# Designing a minibinder against TraF

The target is the conjugative transfer signal peptidase TraF from Photobacterium damselae.

Target sequence: MKKKLMIGLPIALFFLMIEFHQGYRINLSISYPPGIYKITSQGQYNKGDLVLFCPPNIPSVHEAMSRGYLGFSFECESGIMPTVKKIFGLSGDKISLDTFVYINNQLVPYTTILSQDSKQRSLPKLNDFTVPRHSVFLLSDHLPTVSFDSRYYGAVSLERVISHIEPIYTW

Starting binder: DDEEIFKKLYKIFYPFFMSSVNFENPLDFNPGGKSPFYKEKYEKNRKILEKLEKIFFEIFFILFKKLL

A model of the two together, with the target as the first chain:
Amino acid sequence: MKKKLMIGLPIALFFLMIEFHQGYRINLSISYPPGIYKITSQGQYNKGDLVLFCPPNIPSVHEAMSRGYLGFSFECESGIMPTVKKIFGLSGDKISLDTFVYINNQLVPYTTILSQDSKQRSLPKLNDFTVPRHSVFLLSDHLPTVSFDSRYYGAVSLERVISHIEPIYTW
Amino acid sequence: DDEEIFKKLYKIFYPFFMSSVNFENPLDFNPGGKSPFYKEKYEKNRKILEKLEKIFFEIFFILFKKLL
Repeated sequence: MKKKLMIGLPIALFFLMIEFHQGYRINLSISYPPGIYKITSQGQYNKGDLVLFCPPNIPSVHEAMSRGYLGFSFECESGIMPTVKKIFGLSGDKISLDTFVYINNQLVPYTTILSQDSKQRSLPKLNDFTVPRHSVFLLSDHLPTVSFDSRYYGAVSLERVISHIEPIYTW
Repeated sequence: DDEEIFKKLYKIFYPFFMSSVNFENPLDFNPGGKSPFYKEKYEKNRKILEKLEKIFFEIFFILFKKLL
């Protein structure tokens, strides 16, 4: 009995980890409350939706990884861990990136756009743009000051969006 | 040898386990990252990550010994 329990426990834990990954994520970033999040649904993305997505595979995102802002993962094509942000812009929305973010001429509160990081290294500066088809503009409304998001890498194609996601338990 | 086989298998399965964990480091990005508030939150989450890695290593080692 004890020998069978010892062998069965590691096997059961391994399959539980696989099953956990199918429906859940552990968020250890602080741009949204750290905790356990549930993957809920895919498709029909709207403003205000919280999403799990792969950051774009572009030079500024790879530079962010080399600077240590973002972790490594094999889950995304970019090699960068998926992140959690909220949809603030949809296809066709006009994005203005001055000191703050404006979407269709409406100020998005607390969206200060930084020119330098904590070590005085330059951050990407983007021109104004219209969100392309099949793309979303992503921000944090929890802690925008610590969020590396569409202010710096632009709109994100929906093919990079993994799912809707929601917190179950946060700390 | 068994040590080399273990290391190769661990390198294959570790990313799968860690694919369930999302981690951002704001300390170098945000000028306010020098704030004790953000540093404390980051360090707390870092310790949680280390515990998860240790648990995965222990489970993987047990499974490796049972299979080999």

Every structure and binding outcome here is a computer prediction, not a measurement.

## The second helix and the central loop

Q: Would the binder change K66F be a predicted step backward?

A: No, more like standing still. K66, in the binder's second helix, has no steady partner, while phenylalanine reaches target I7. That greasy contact seems to add little, and K66 stays.

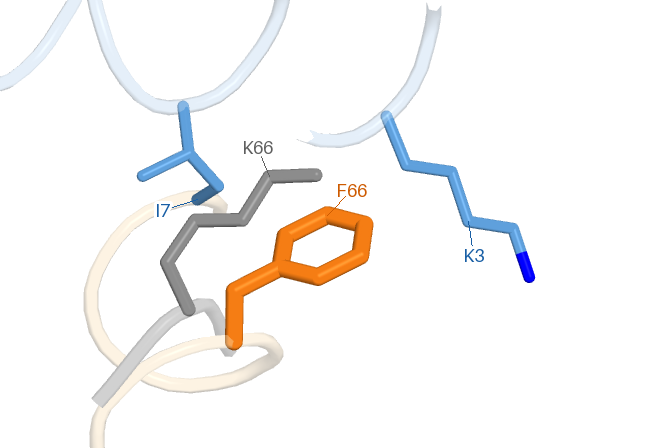
K66F near target K3 and I7, with the old side chain gray, the new one orange and target residues blue. Only one of the repeated predictions is pictured each time, with dashes for its possible hydrogen bonds; only those that persist from model to model count as bonds in the text.

Q: Gain, loss or no change in predicted binding from N22L?

A: Gain. N22, in the binder's central loop, pairs its backbone with target I26 and L28. Leucine keeps those hydrogen bonds, extends the pairing to target S29 and rests against target R25, L52 and P82. A nonpolar side chain probably suits this partly greasy patch better than an amide. This mutant becomes the best design so far.

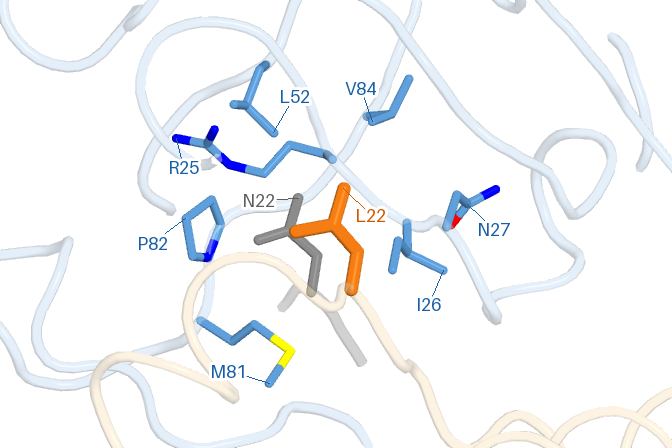
N22L among target R25, I26, N27, L52, M81, P82 and V84.

Q: E24M with F29M: good idea or bad idea for predicted binding?

A: Bad idea; it drops sharply. In the loop, E24 hydrogen-bonds to target S31 and forms a salt bridge with target K85. Methionine gives these up for contact with target Y69 and L70. Binder F29 nestles among target Y69, L123, V146, S147, F148 and Y152, but M29 only grazes target S118. Either loss could be responsible, and neither change is kept.

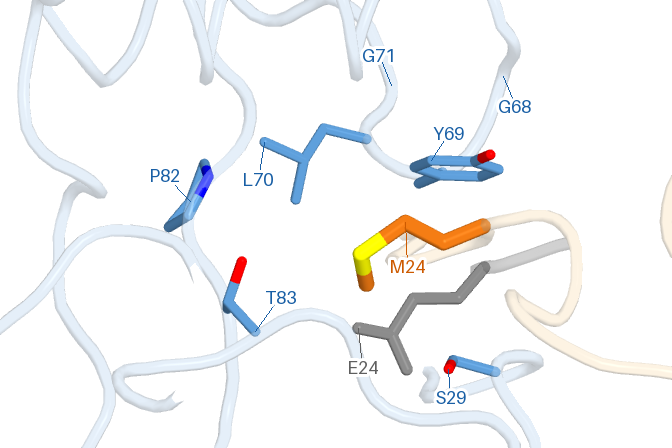
E24M beside target S29, G68, Y69, L70, G71, P82 and T83.

Q: Is predicted binding lost with S19E, E24N, N45M and F56Y?

A: Yes, it declines. In the first helix, E19 gives up serine's hydrogen bond to target H21 and lands near the like charge of target E75. Neutral N24 cannot form the salt bridge with target K85. In the second helix, M45 loses hydrogen bonds to target L28 and W171, and Y56 loses a faint touch on target M17. The lost polar pairings and added repulsion may share the blame, and the mutant is dropped.

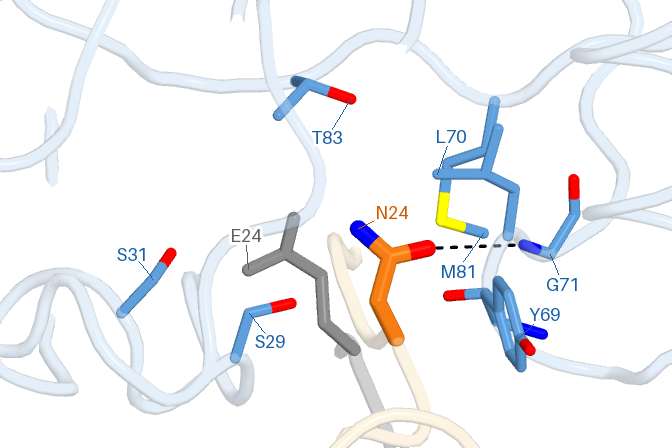
E24N beside target S29, S31, Y69, L70, G71, M81 and T83.

Q: Do F29H and L49F weaken or strengthen the modelled grip?

A: Neither, it is essentially unchanged. H29 leaves phenylalanine's pocket, while F49 leans on target L28 as leucine did. The binder shifts, and its L27 takes up target Y69, L123 and the backbone of S118, which may offset the loss. The best design so far stands.

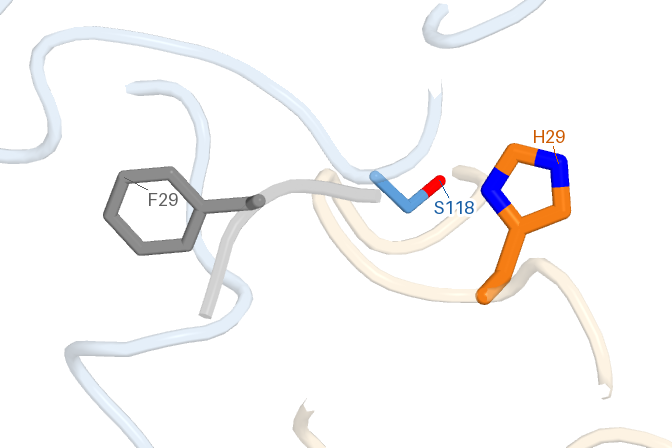
F29H near target S118, with the old binder laid onto the new pose.

Q: Would G32D set predicted binding back?

A: No, it stays about level. Neither glycine nor aspartate at this loop position has a steady target contact, so the new charge apparently has nothing to attract or repel. G32 stays.

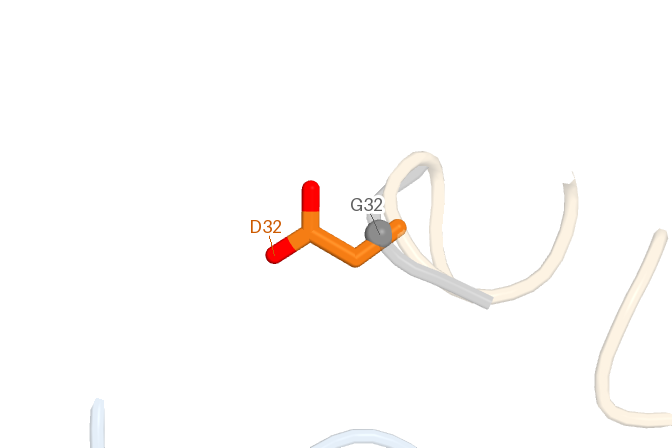
G32D, with no target residue close enough to be drawn.

## The helices and the loop between them

Q: Does the model show a gain, a loss or no change from F16L?

A: No real change. F16, in the first helix, lies against target F14 and F74, whereas the smaller leucine only brushes target M17. Those ring contacts appear dispensable, but replacing them brings no benefit, so F16 stays.

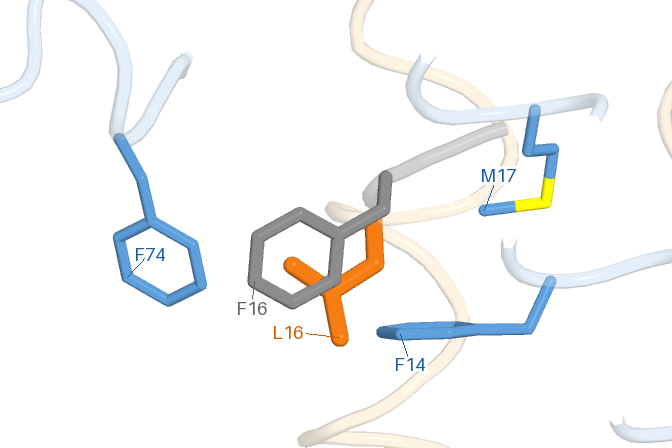
F16L near target F14, M17 and F74.

Q: Are V21S, L27I, Y38M and F56Y a good or bad idea for predicted binding?

A: A bad idea; it falls steeply. Beforehand, loop residue V21 touches target L28, and binder L27 bonds through its backbone to target S118. In the second helix, Y38 covers target I30, L143 and V146 and hydrogen-bonds to T145, while binder F56 grazes target M17. The mutant cannot be placed reliably on the target, so there are no new contacts to explain the fall. It is discarded.

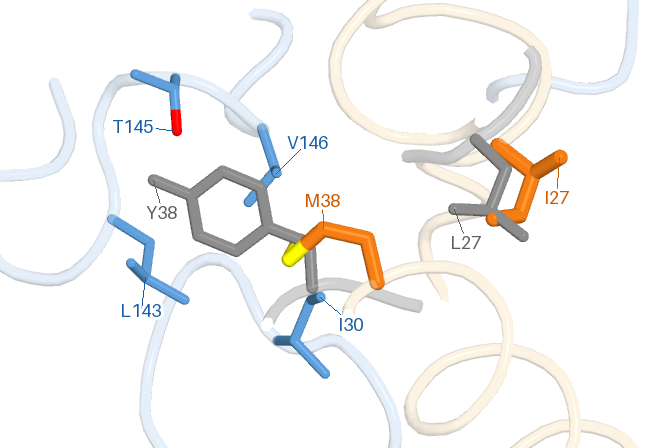
Y38M and L27I, shown with target I30, L143, T145 and V146.

Q: Is binding expected to be lost with I48T?

A: No, it is preserved. I48, in the second helix, touches target L28 and W171. The smaller, more polar threonine keeps only L28, suggesting that this tryptophan contact is not essential. I48 is retained.

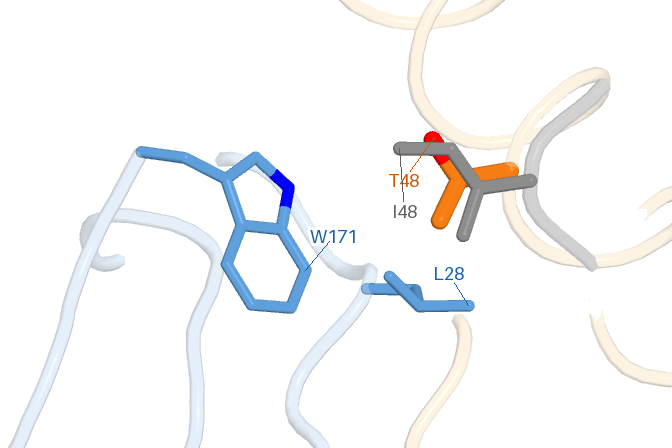
I48T beside target L28 and W171.

Q: Do S20M and N30S loosen or tighten the predicted grip?

A: They tighten it. At the end of the first helix, M20 trades serine's hydrogen bond to target H21 for contact with target M17, keeping target F20 and the backbone pairing with I26. In the loop, S30 still bonds to the backbone of target T145 but no longer lies against it or L114. Methionine plausibly suits its greasy neighbours, though neither change is tested alone. Both enter the best design so far.

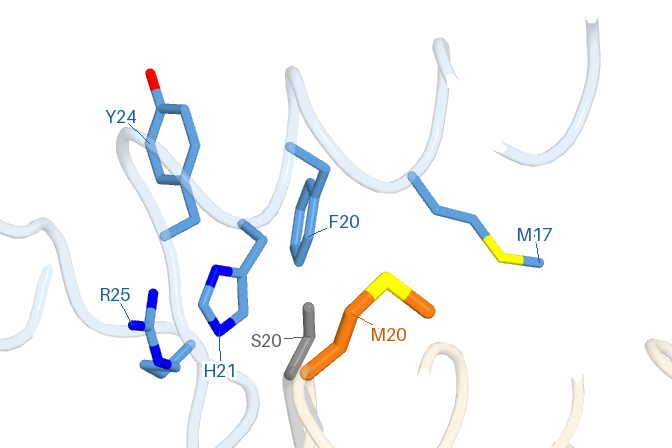
S20M among target M17, F20, H21, Y24 and R25.

Q: With M20 and S30 in place, would F16L be a predicted step backward?

A: No, it amounts to standing still. Binder F16 now touches target F14 and I18, and leucine keeps only F14. A smaller hydrophobic side chain seems adequate here, but the change is not adopted.

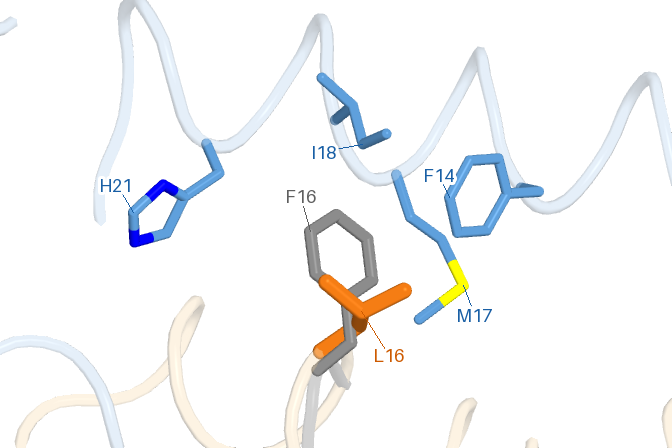
F16L near target F14, M17, I18 and H21.

Q: Predicted gain, loss or no change from F23S, F56Q, L67W and L68F?

A: A large loss. Loop residue F23 rests on target L28, while serine makes only glancing contacts. Q56 keeps little of phenylalanine's contact with target M17. At the binder's tail, where neither leucine had a steady partner, W67 reaches target I7 and F68 finds nothing. Swapping rings for polar groups at hydrophobic sites is a likely cause, though no single change is isolated. None is kept.

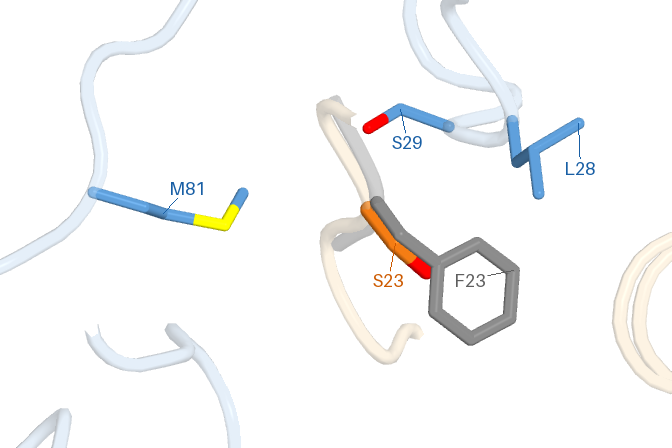
F23S beside target L28, S29 and M81.

Q: Is N25Y a good or bad idea for modelled affinity?

A: A bad idea; it drops a long way. Like asparagine, tyrosine pairs its backbone with target Y69, and it adds packing there. However, its loop neighbours L22 and E24 each lose a backbone hydrogen bond to target S29, even as E24 finds other bonds. The bulky ring may distort the loop, though the contacts only partly explain so large a drop. N25 stays.

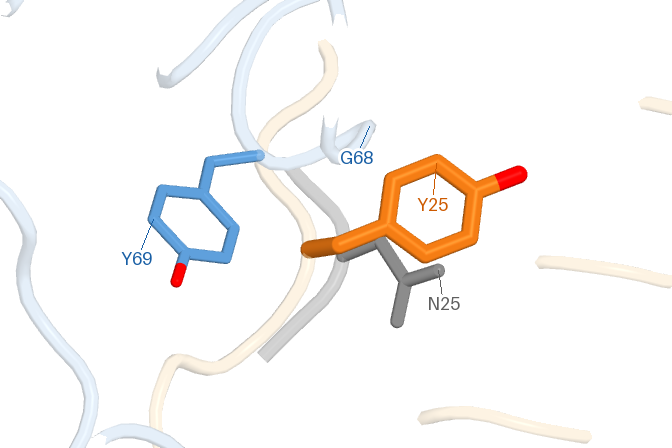
N25Y next to target G68 and Y69.

Q: Is predicted binding lost with L49S and L67M?

A: No, it holds. In the second helix, L49 leans on target L28, which serine scarcely reaches, and position 67 has no steady partner either way. Other binder residues around target L28 may make up the difference. Neither change is carried forward.

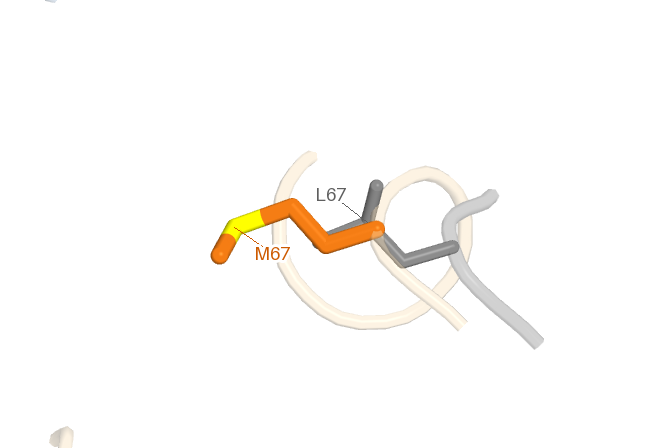
L67M, with the old binder laid onto the new pose and no target residue close enough to be drawn.

Q: Would P15A, F16L, I48V and L52Q weaken or strengthen the computed grip?

A: They weaken it greatly. In the first helix, P15 touches target F74, and F16 touches target F14 and I18. In the second, I48 meets target L28 and W171, and L52 meets target I26. The mutant has no trustworthy bound arrangement and is dropped. Since F16L is tolerated alone, suspicion falls on the other changes or the combination.

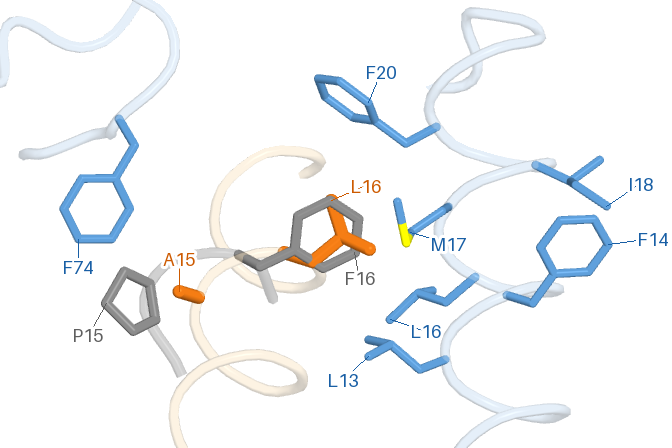
F16L and P15A near target L13, F14, L16, M17, I18, F20 and F74.

## The loop and the helix faces beside it

Q: Would F16Y, L22T, N45S and K66S be a step backward in the model?

A: No, predicted binding stays about where it is. Y16 moves from target F14 and I18 to F74. T22 loses leucine's packing but keeps the backbone pairing and hydrogen-bonds to target N27. S45 lets go of target P34 and W171 while holding L28, and S66 picks up target I7. These trades may cancel, and the best design so far is unchanged.

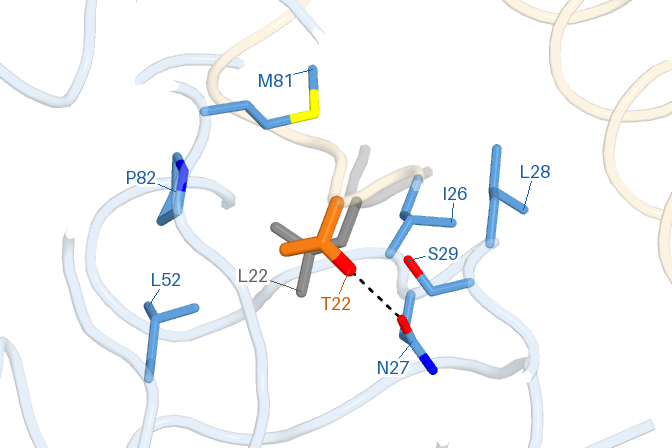
L22T among target I26, N27, L28, S29, L52, M81 and P82.

Q: Gain, loss or no change in expected binding from F29Y?

A: Loss. Binder F29 fills the pocket lined by target Y69, L114, L123, V146, F148 and Y152, while tyrosine holds no steady contact. Its hydroxyl may fit poorly in this hydrophobic space. Binder L27 partly moves in, as in the F29H mutant, and the contacts do not show why that mutant fares better. F29 stays.

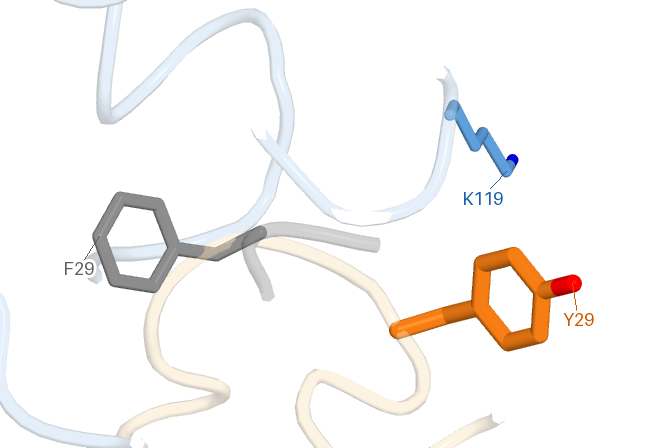
F29Y near target K119, with the old binder laid onto the new pose.

Q: L9I, G33A, N45S and F60L: good idea or bad idea for predicted affinity?

A: Good idea, it rises. Position 9, in the first helix, stays clear of the target, and loop position 33 grazes target V146 either way. In the second helix, S45 keeps its hydrogen bond to the backbone of target L28 but releases P34 and W171. L60 reaches target F14, where phenylalanine had no steady contact. That hydrophobic contact may help, but no change can be credited alone. All are kept.

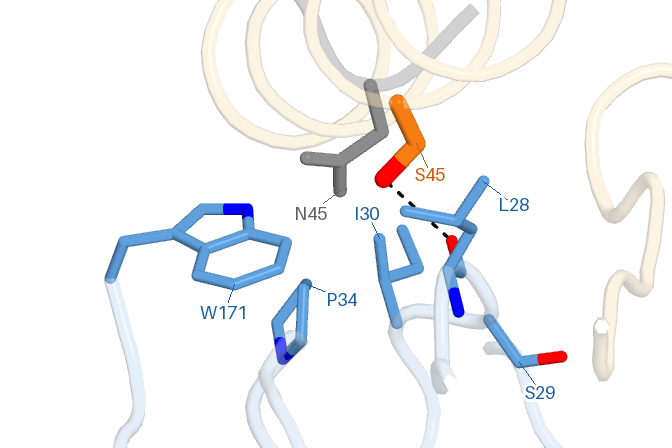
N45S beside target L28, S29, I30, P34 and W171.

## The whole interface

The best design overall carries L9I, S20M, N22L, N30S, G33A, N45S and F60L. It is predicted to bind far better than the starting binder, with a confidently modelled interface.

Final binder: DDEEIFKKIYKIFYPFFMSMVLFENPLDFSPGAKSPFYKEKYEKSRKILEKLEKIFFEILFILFKKLL

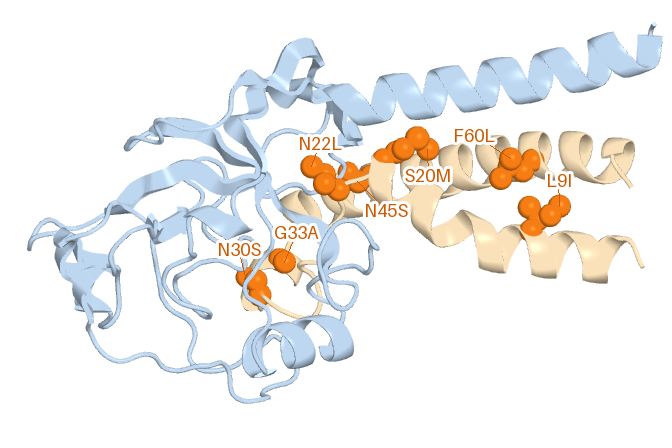
The final complex, with the target pale blue, the binder pale orange and side chains that differ from the start as orange spheres.

The predictions favor a binder whose residues 20 to 22 pair their backbone with target I26, L28 and S29. Leucine at binder position 22 is the only change shown to help alone, although threonine is tolerated alongside other changes. Further along the loop, they favor glutamate at 24 facing target K85, asparagine at 25 beside target Y69, and phenylalanine at 29 in the pocket around target F148. M20 and S30 are favored as a pair.

Around this core, the modelled interface uses binder F23 against target L28, binder Y38 against target V146, binder L52 against target I26, and hydrophobic side chains along the target helix from I7 to I18. A small polar residue suffices at binder position 45, and positions 16, 32, 48, 49 and 66 tolerate the substitutions seen in the level-scoring mutants.

The predictions argue against tyrosine at 25 or 29. With less certainty, because the changes come in groups, they also argue against removing the charge at 24, placing an acid near target E75, or putting polar side chains at 21, 23 or 52.